# Swapping residues in a nanobody against a DUF4250 protein

The target is a DUF4250 domain-containing protein from Verrucomicrobiota.

Target sequence: MKLSNFQSMDPHLLVGLVNTALRNDFEDLEDLVATHDLDKESLEQKLSDAGYAYVASINQFRSAGTSSD

Starting nanobody, numbered sequentially: EVQVVESGGGLVQPGGSLRLSCAASGFTSGAIVSIMAWYRQAPGNQHERVAIIFSGGNTDYRDSVKGRFTISRDNAKNTGYLQMNSLKSEDTAVYYCATEIVYYSGGYESEEYWGQGTQVTVSS

Here is the predicted structure of the unmutated complex.
């Protein structure tokens, strides 16, 4: 599944794809969405609806209320 | 070809323990297992996510299993584990491992793979 098709992706899988791309190749979310020609607000909204929020300090989306081990 | 194989299911009494394993293999060099997750489905019910672990080690759990189940992974082996303690009859289900493999091919892409399922039965 390509990142450009994120609207049709399972948001829990989408978060894995986006976080991997951010970790490997992009300085921040703006860089990722500009490079892949994505609508940032739509991407954030889809992930937010599933309980994930972008955390700029670690350049990753994280689950709201994520349990620690 | 990518394979996801579960093991460790079985029959156990209430209060007992089981450890499930999920081994992912057969993906190309440079691909990353971004997510390993456990889902379960009992007959007549919809499937539900039990636990998820990301490649960075952060986790999330279904409320009904918090404190009883622990998800972990060994990134070098591309293997995930679900330690299930204090098992209850309500935990009876087929448990499925789901993985996401992320790779670069002119852009970032992912593929989802599921194992065949392993039966967990908690019965007195």
């Amino acid at each position: 599944m390509k990142l450009s098709n994120f609207q049709s992706m399972d948001p829990h899988l989408l978060v894995g794809l986006v976080n991997t791309a951010l970790r490997n190749d992009f300085e921040d979310l703006e860089d990722l969405v500009a490079t892949h020609d994505l609508d940032k607000e739509s991407l954030e909204q889809k992930l937010s609806d599933a309980g994930y929020a972008y955390v700029a300090s670690i350049n990753q989306f994280r689950s709201a209320g994520t349990s620690s081990d | 070809e990518v394979q996801v194989v579960e093991s460790g299911g079985g029959l156990v009494q209430p209060g007992g323990s089981l450890r499930l394993s999920c081994a992912a293999s057969g993906f190309t060099s440079g691909a990353i297992v971004s997510i390993m997750a456990w889902y379960r489905q009992a007959p007549g019910n919809q499937h539900e996510r039990v636990a998820i672990i990301f490649s960075g080690g952060n986790t999330d759990y279904r409320d009904s299993v918090k404190g009883r189940f622990t998800i972990s992974r060994d990134n070098a082996k591309n293997t995930g584990y679900l330690q299930m303690n204090s098992l209850k009859s309500e935990d009876t289900a087929v448990y499925y491992c789901a993985t996401e493999i992320v790779y670069y091919s002119g852009g970032y892409e992912s593929e989802e793979y599921w194992g065949q399922g392993t039966q967990v039965t908690v019965s007195s």

Nothing here is measured in a lab: structures and outcomes alike are computed predictions.

## G56D/E109W

The starting nanobody is our first parent, the design to beat. Its G56, in loop CDR2, grazes target R23, while E109 in CDR3 rests against target K2. Is G56D/E109W a downgrade?

Prediction: No, an upgrade, and it becomes the parent.

D56 forms a salt bridge with target R62, W109 covers target M1 and K2, and binder Y108 gains contact with target L3 and L17. Charge pairing and broader packing could both contribute.

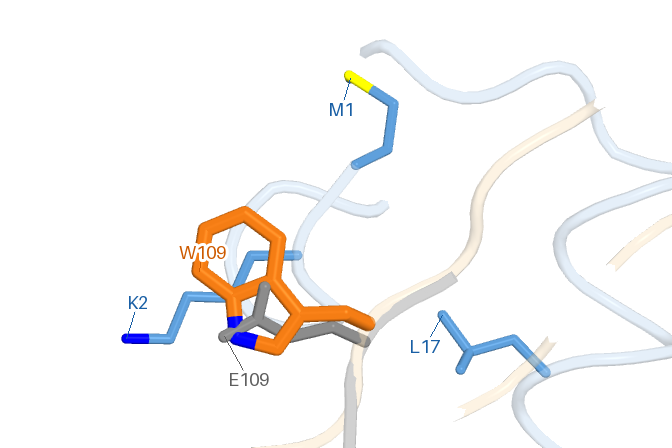
E109W beside target M1, K2 and L17, with the old side chain gray, the new one orange and target residues blue. Throughout, dashed lines are the polar contacts of just the one model drawn; the text follows the consensus of the predictions, so the two can differ.

## I32V/G106N

I32 in CDR1 brushes target T20 and N24, and G106 in CDR3 skims target K2. What does I32V/G106N do to binding?

Prediction: It reduces it, so the parent stays.

V32 keeps the faint contacts, N106 finds no lasting partner, and binder W109 loses target M1. The loop may need glycine's flexibility, but the contacts don't settle it.

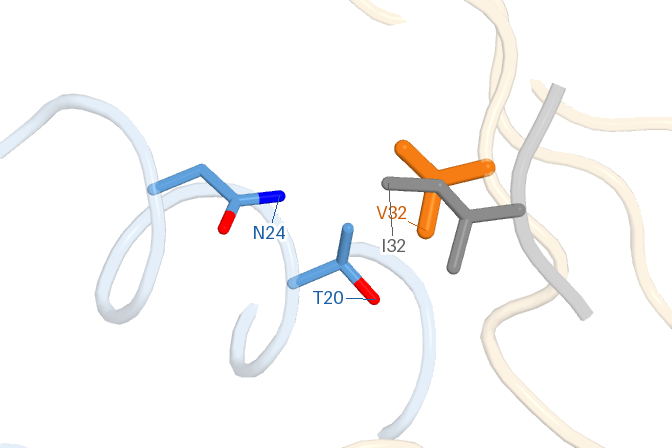
I32V beside target T20 and N24.

## F54M/Y104R

F54 in CDR2 sits against target V15, while Y104 in CDR3 has no consistent partner. Does F54M/Y104R leave binding intact?

Prediction: Yes, and improves it. Both swaps carry forward.

M54 reaches target Y52 as well as V15, and R104 meets target N24 and forms a salt bridge with D25. Flexible methionine and the new charge pair plausibly help. Elsewhere, contacts are gained at target T20 and S63 and lost at M1 and L17.

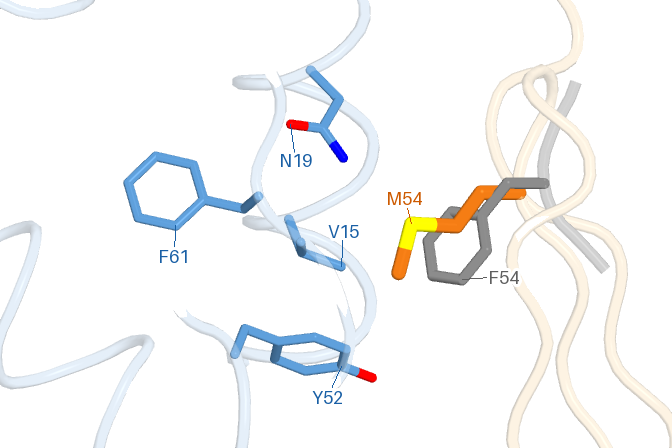
F54M among target V15, N19, Y52 and F61.

## D56T/E100D

D56 pairs with target R62. E100 in CDR3 lies against target L13 and G16 and hydrogen-bonds to the L17 backbone. Does D56T/E100D improve affinity?

Prediction: No, affinity drops sharply.

The mutant has no reliable placement on the target. Threonine gives up a charge, and aspartate may be too short for glutamate's backbone bond.

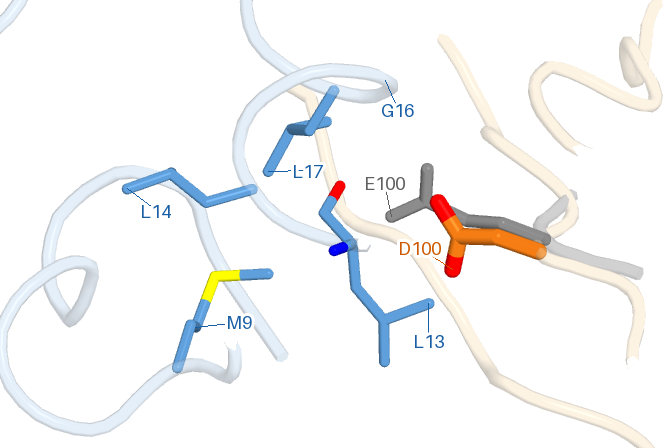
E100D near target L13, G16 and L17.

## D56G/E112Q

Both swaps remove an acid: D56 pairs with target R62, and E112 in CDR3 leans on target L13. Is this mutant a step down?

Prediction: Yes, a downgrade.

Q112 still touches target L13, but G56 only grazes target R23, and binder N58 loses target R62 and S63. A loosened CDR2 is the likelier cause, though neither swap is tested alone.

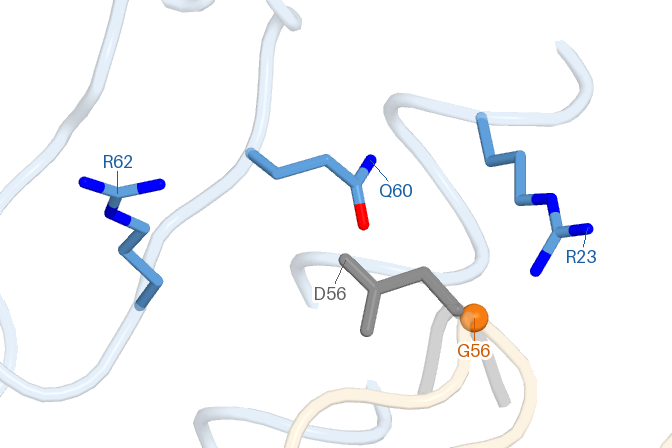
D56G near target R23, Q60 and R62.

## D56Y/R104Y

Tyrosines replace D56 and R104, the salt-bridge partners of target R62 and D25. What is the binding outcome?

Prediction: A reduction.

Y56 settles against target R23, Y104 hardly reaches target D25, and binder Y108 loses some packing. Aromatic bulk seems a poor substitute for paired charges here.

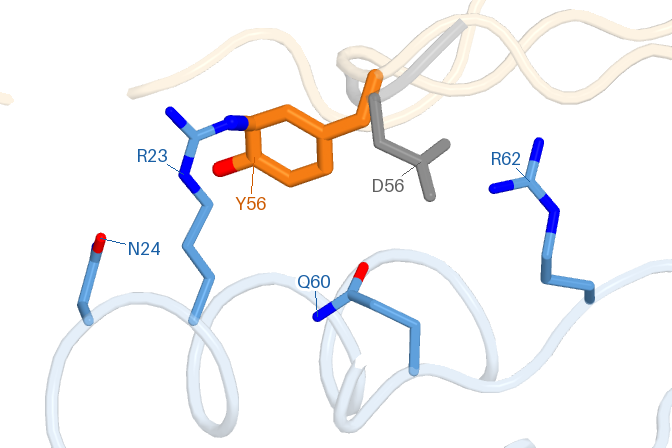
D56Y near target R23, N24 and R62.

## T59A/S110D

T59 in CDR2 lightly touches target S63 and T66, and S110 in CDR3 bonds backbone to backbone with target M1. Does binding survive T59A/S110D?

Prediction: Yes, and it improves. This mutant becomes the parent.

A59 makes no lasting contact. D110 keeps the existing bond and adds a hydrogen bond to target M1's backbone. An acid may suit the target's positive amino terminus, although A59 could also contribute.

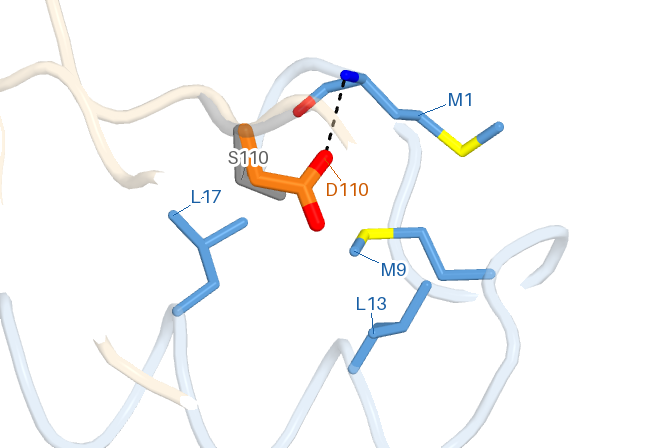
S110D near target M1, L13 and L17.

## I32Q/Y108Q

I32 now rests on target T20. Y108 in CDR3 nestles among target L3, T20, A21, D25 and F26, hydrogen-bonding to D25 and, through its backbone, to L3. Does I32Q/Y108Q raise affinity?

Prediction: No, it falls steeply.

No dependable complex emerges. Polar, flexible glutamine probably cannot replace the ring's broad surface or isoleucine's nonpolar contact.

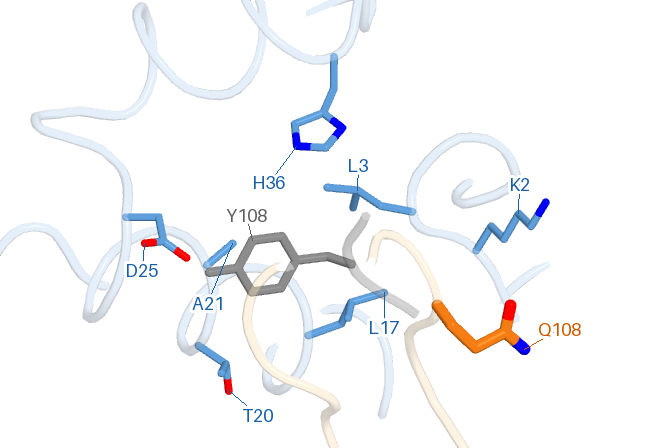
Y108Q laid onto the parent's pose, near target L3, A21 and D25.

## M54F/D110T

M54 touches target V15 and Y52, and D110 holds target M1's backbone. Should M54F/D110T count as a downgrade?

Prediction: Yes, a large one.

F54 trades target Y52 for G16. T110 touches target L17 but keeps only the backbone-to-backbone bond with M1, and contacts with target S63 and N24 slip elsewhere. Earlier parents tolerate F54, so the size of the drop may reflect T110 or the combination.

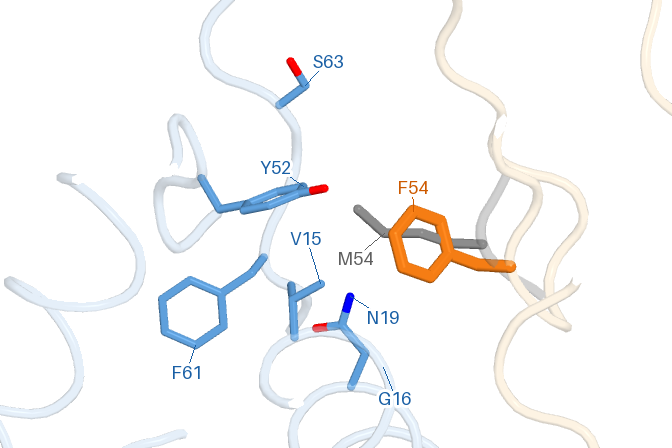
M54F near target V15, G16 and Y52.

## I32N/S34H

In CDR1, I32 meets target T20 and S34 lies against target G16. How does binding fare with I32N/S34H?

Prediction: It is greatly reduced.

The binding geometry is uncertain. Glycine lets a partner approach the target helix closely, so histidine may not fit, while asparagine sacrifices nonpolar surface.

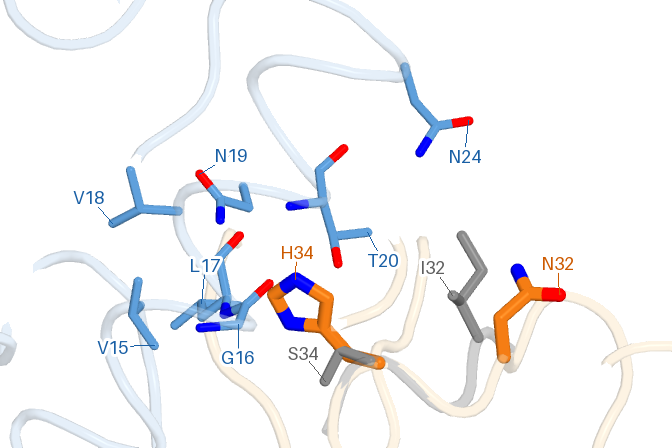
S34H and I32N laid onto the parent's pose, near target G16 and T20.

## V102Y/E112M

V102 in CDR3 contacts target L17 and T20, and E112 contacts target L13. Does V102Y/E112M preserve binding?

Prediction: No, it badly impairs it.

The new contacts cannot be read reliably. Tyrosine may crowd a valine-sized space, though methionine could share the blame.

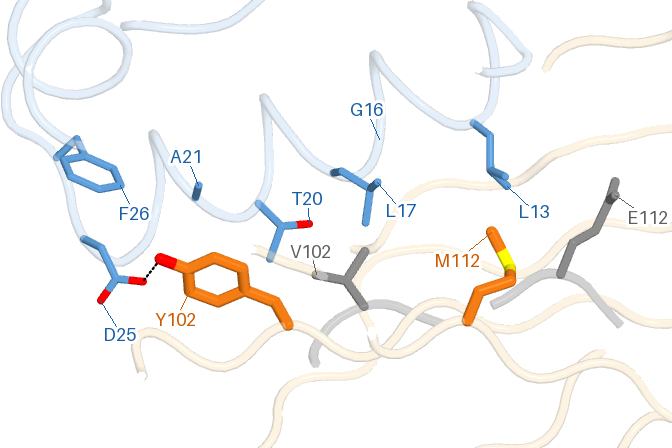
V102Y and E112M near target L13, L17 and T20.

## I52V/E112I

I52 in CDR2 just reaches target H12 and Y52, while E112 lies along target L13. Does I52V/E112I strengthen binding?

Prediction: No, it weakens it considerably.

No convincing arrangement appears, and the parent's modest contacts here don't explain so large a loss.

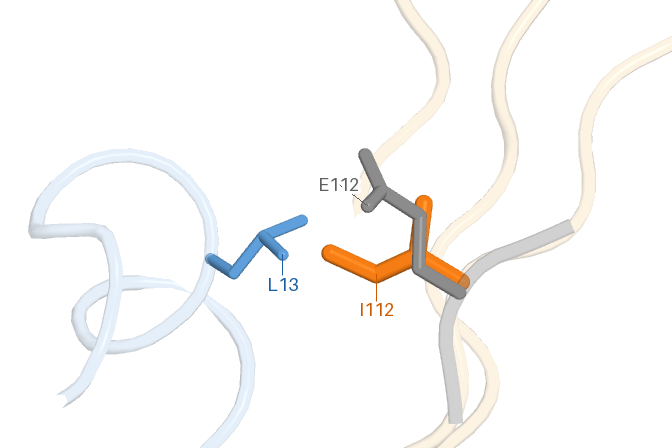
E112I laid onto the parent's pose, beside target L13.

## Y108L/E112D

Y108 spans target L3 and the helix around A21, and E112 touches target L13. Is Y108L/E112D worse than the parent?

Prediction: Yes, by a wide margin.

The mutant's position is unresolved. Leucine lacks tyrosine's ring and hydroxyl, and aspartate keeps glutamate's charge with less reach. Either could matter.

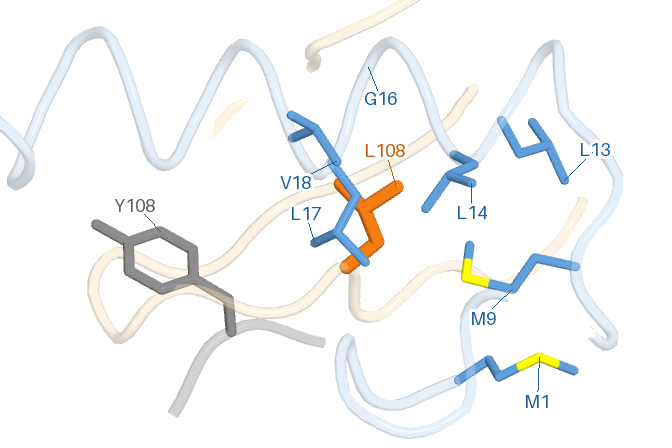
Y108L laid onto the parent's pose, with target M1, L13 and L17.

## E100L/R104Y

E100 hydrogen-bonds to target L17's backbone, and R104 pairs with target D25. What happens to binding with E100L/R104Y?

Prediction: A large reduction.

There is no trustworthy pose. R104Y costs less in its earlier pairing, which casts suspicion on leucine, whose side chain cannot hydrogen-bond.

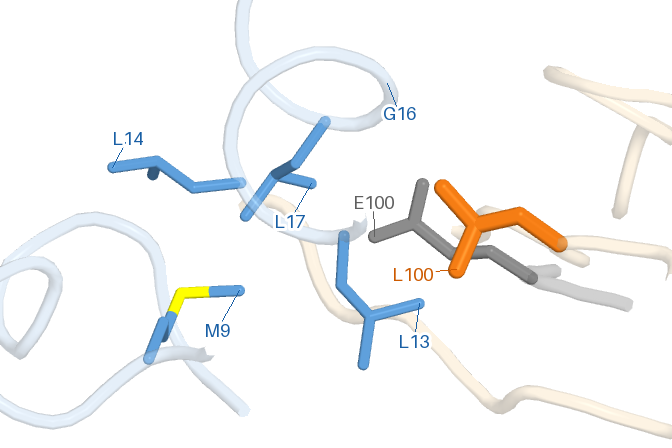
E100L near target L13, G16 and L17.

## S34P/I52L

S34 sits against target G16, and I52 skims target H12 and Y52. Does S34P/I52L leave binding intact?

Prediction: No, binding suffers heavily.

The nanobody finds no clear fit. Proline may distort CDR1, and leucine's different branching may disturb CDR2.

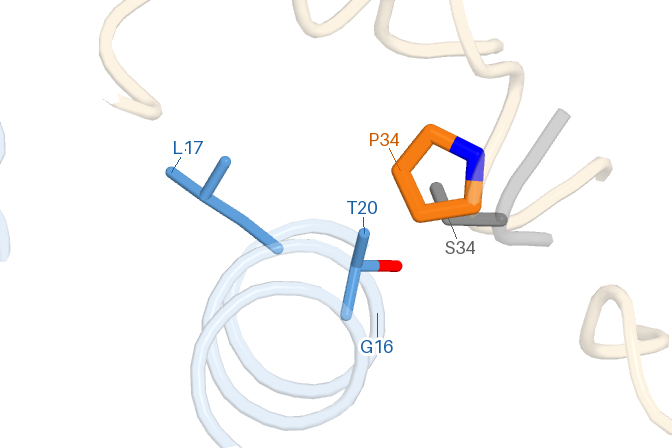
S34P beside target G16, L17 and T20.

## I32N/V102S

I32 and V102 both touch target T20, and V102 also meets target L17. Does I32N/V102S improve affinity?

Prediction: No, affinity plunges.

The complex is too uncertain to inspect. Making both residues polar probably removes useful nonpolar cover from the target helix.

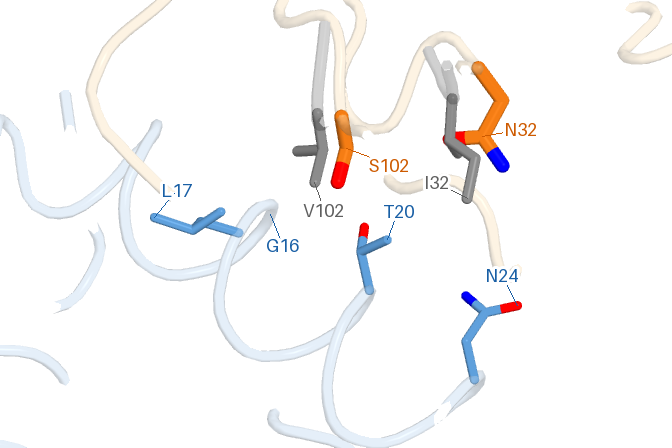
V102S and I32N laid onto the parent's pose, near target L17 and T20.

## D56F/Y108K

D56 pairs with target R62, while Y108 packs broadly and hydrogen-bonds to target D25. Is D56F/Y108K a step backward?

Prediction: Yes, a big one.

No credible binding mode results. Phenylalanine cannot form the salt bridge, and lysine, although it could attract target D25, likely misses the ring's packing.

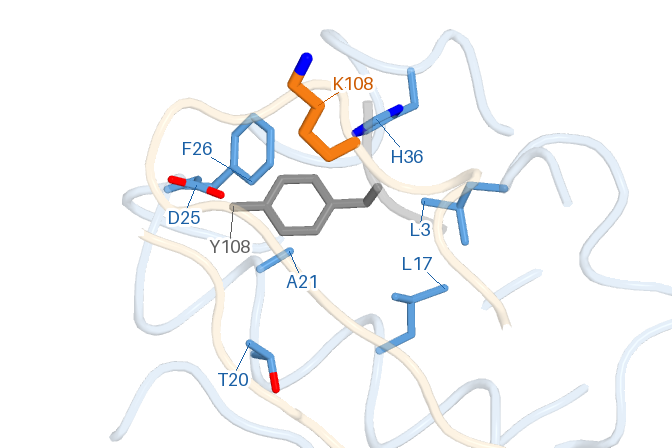
Y108K among target L3, A21, D25 and F26.

## I35Q/N58Q

I35 in CDR1 covers target G16. N58 in CDR2 touches target R62 and hydrogen-bonds to the S63 backbone. Where does I35Q/N58Q leave binding?

Prediction: Much reduced.

The placement is again doubtful. Glutamine may be too polar at position 35, too long at 58, or both.

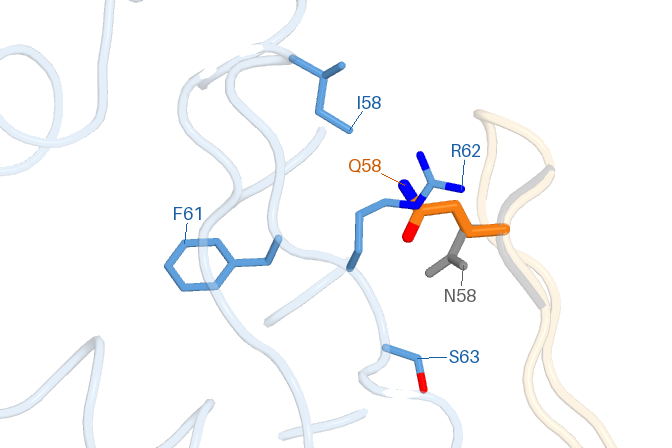
N58Q laid onto the parent's pose, near target F61, R62 and S63.

## What this target wants

The best design carries F54M/G56D/T59A/Y104R/E109W/S110D. It is predicted to be far better than the start, with moderate confidence in its interface.

Final sequence: EVQVVESGGGLVQPGGSLRLSCAASGFTSGAIVSIMAWYRQAPGNQHERVAIIMSDGNADYRDSVKGRFTISRDNAKNTGYLQMNSLKSEDTAVYYCATEIVYRSGGYWDEEYWGQGTQVTVSS

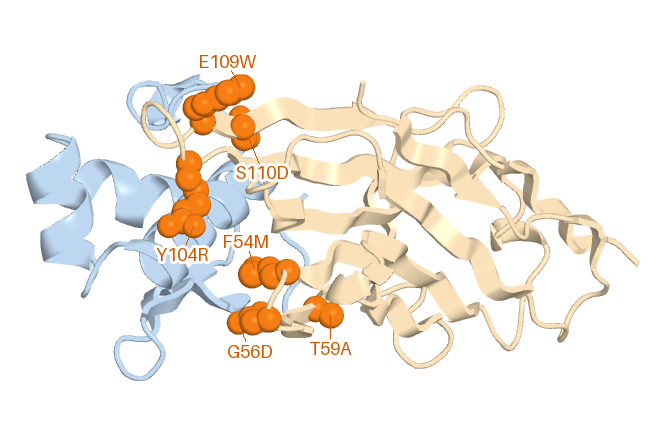
The final complex, with the target pale blue, the binder pale orange and side chains that differ from the start as orange spheres.

Because the swaps come in pairs, each position's preference is an inference. Along the target helix from L13 to D25, the predictions favor a close fit: small binder S34, aliphatic I32, I35 and V102, full-length glutamates at 100 and 112, and tyrosine at 108 for both packing and hydrogen bonding.

Around that core, they favor complementary polar groups: binder D56 facing target R62, R104 facing target D25, N58 at target S63 and D110 at target M1. Flexible M54 against target V15 and Y52, and broad W109 against target K2, add packing.

They disfavor removing those salt bridges, crowding the helix with larger residues, making its nonpolar partners polar, or giving up the ring at binder position 108.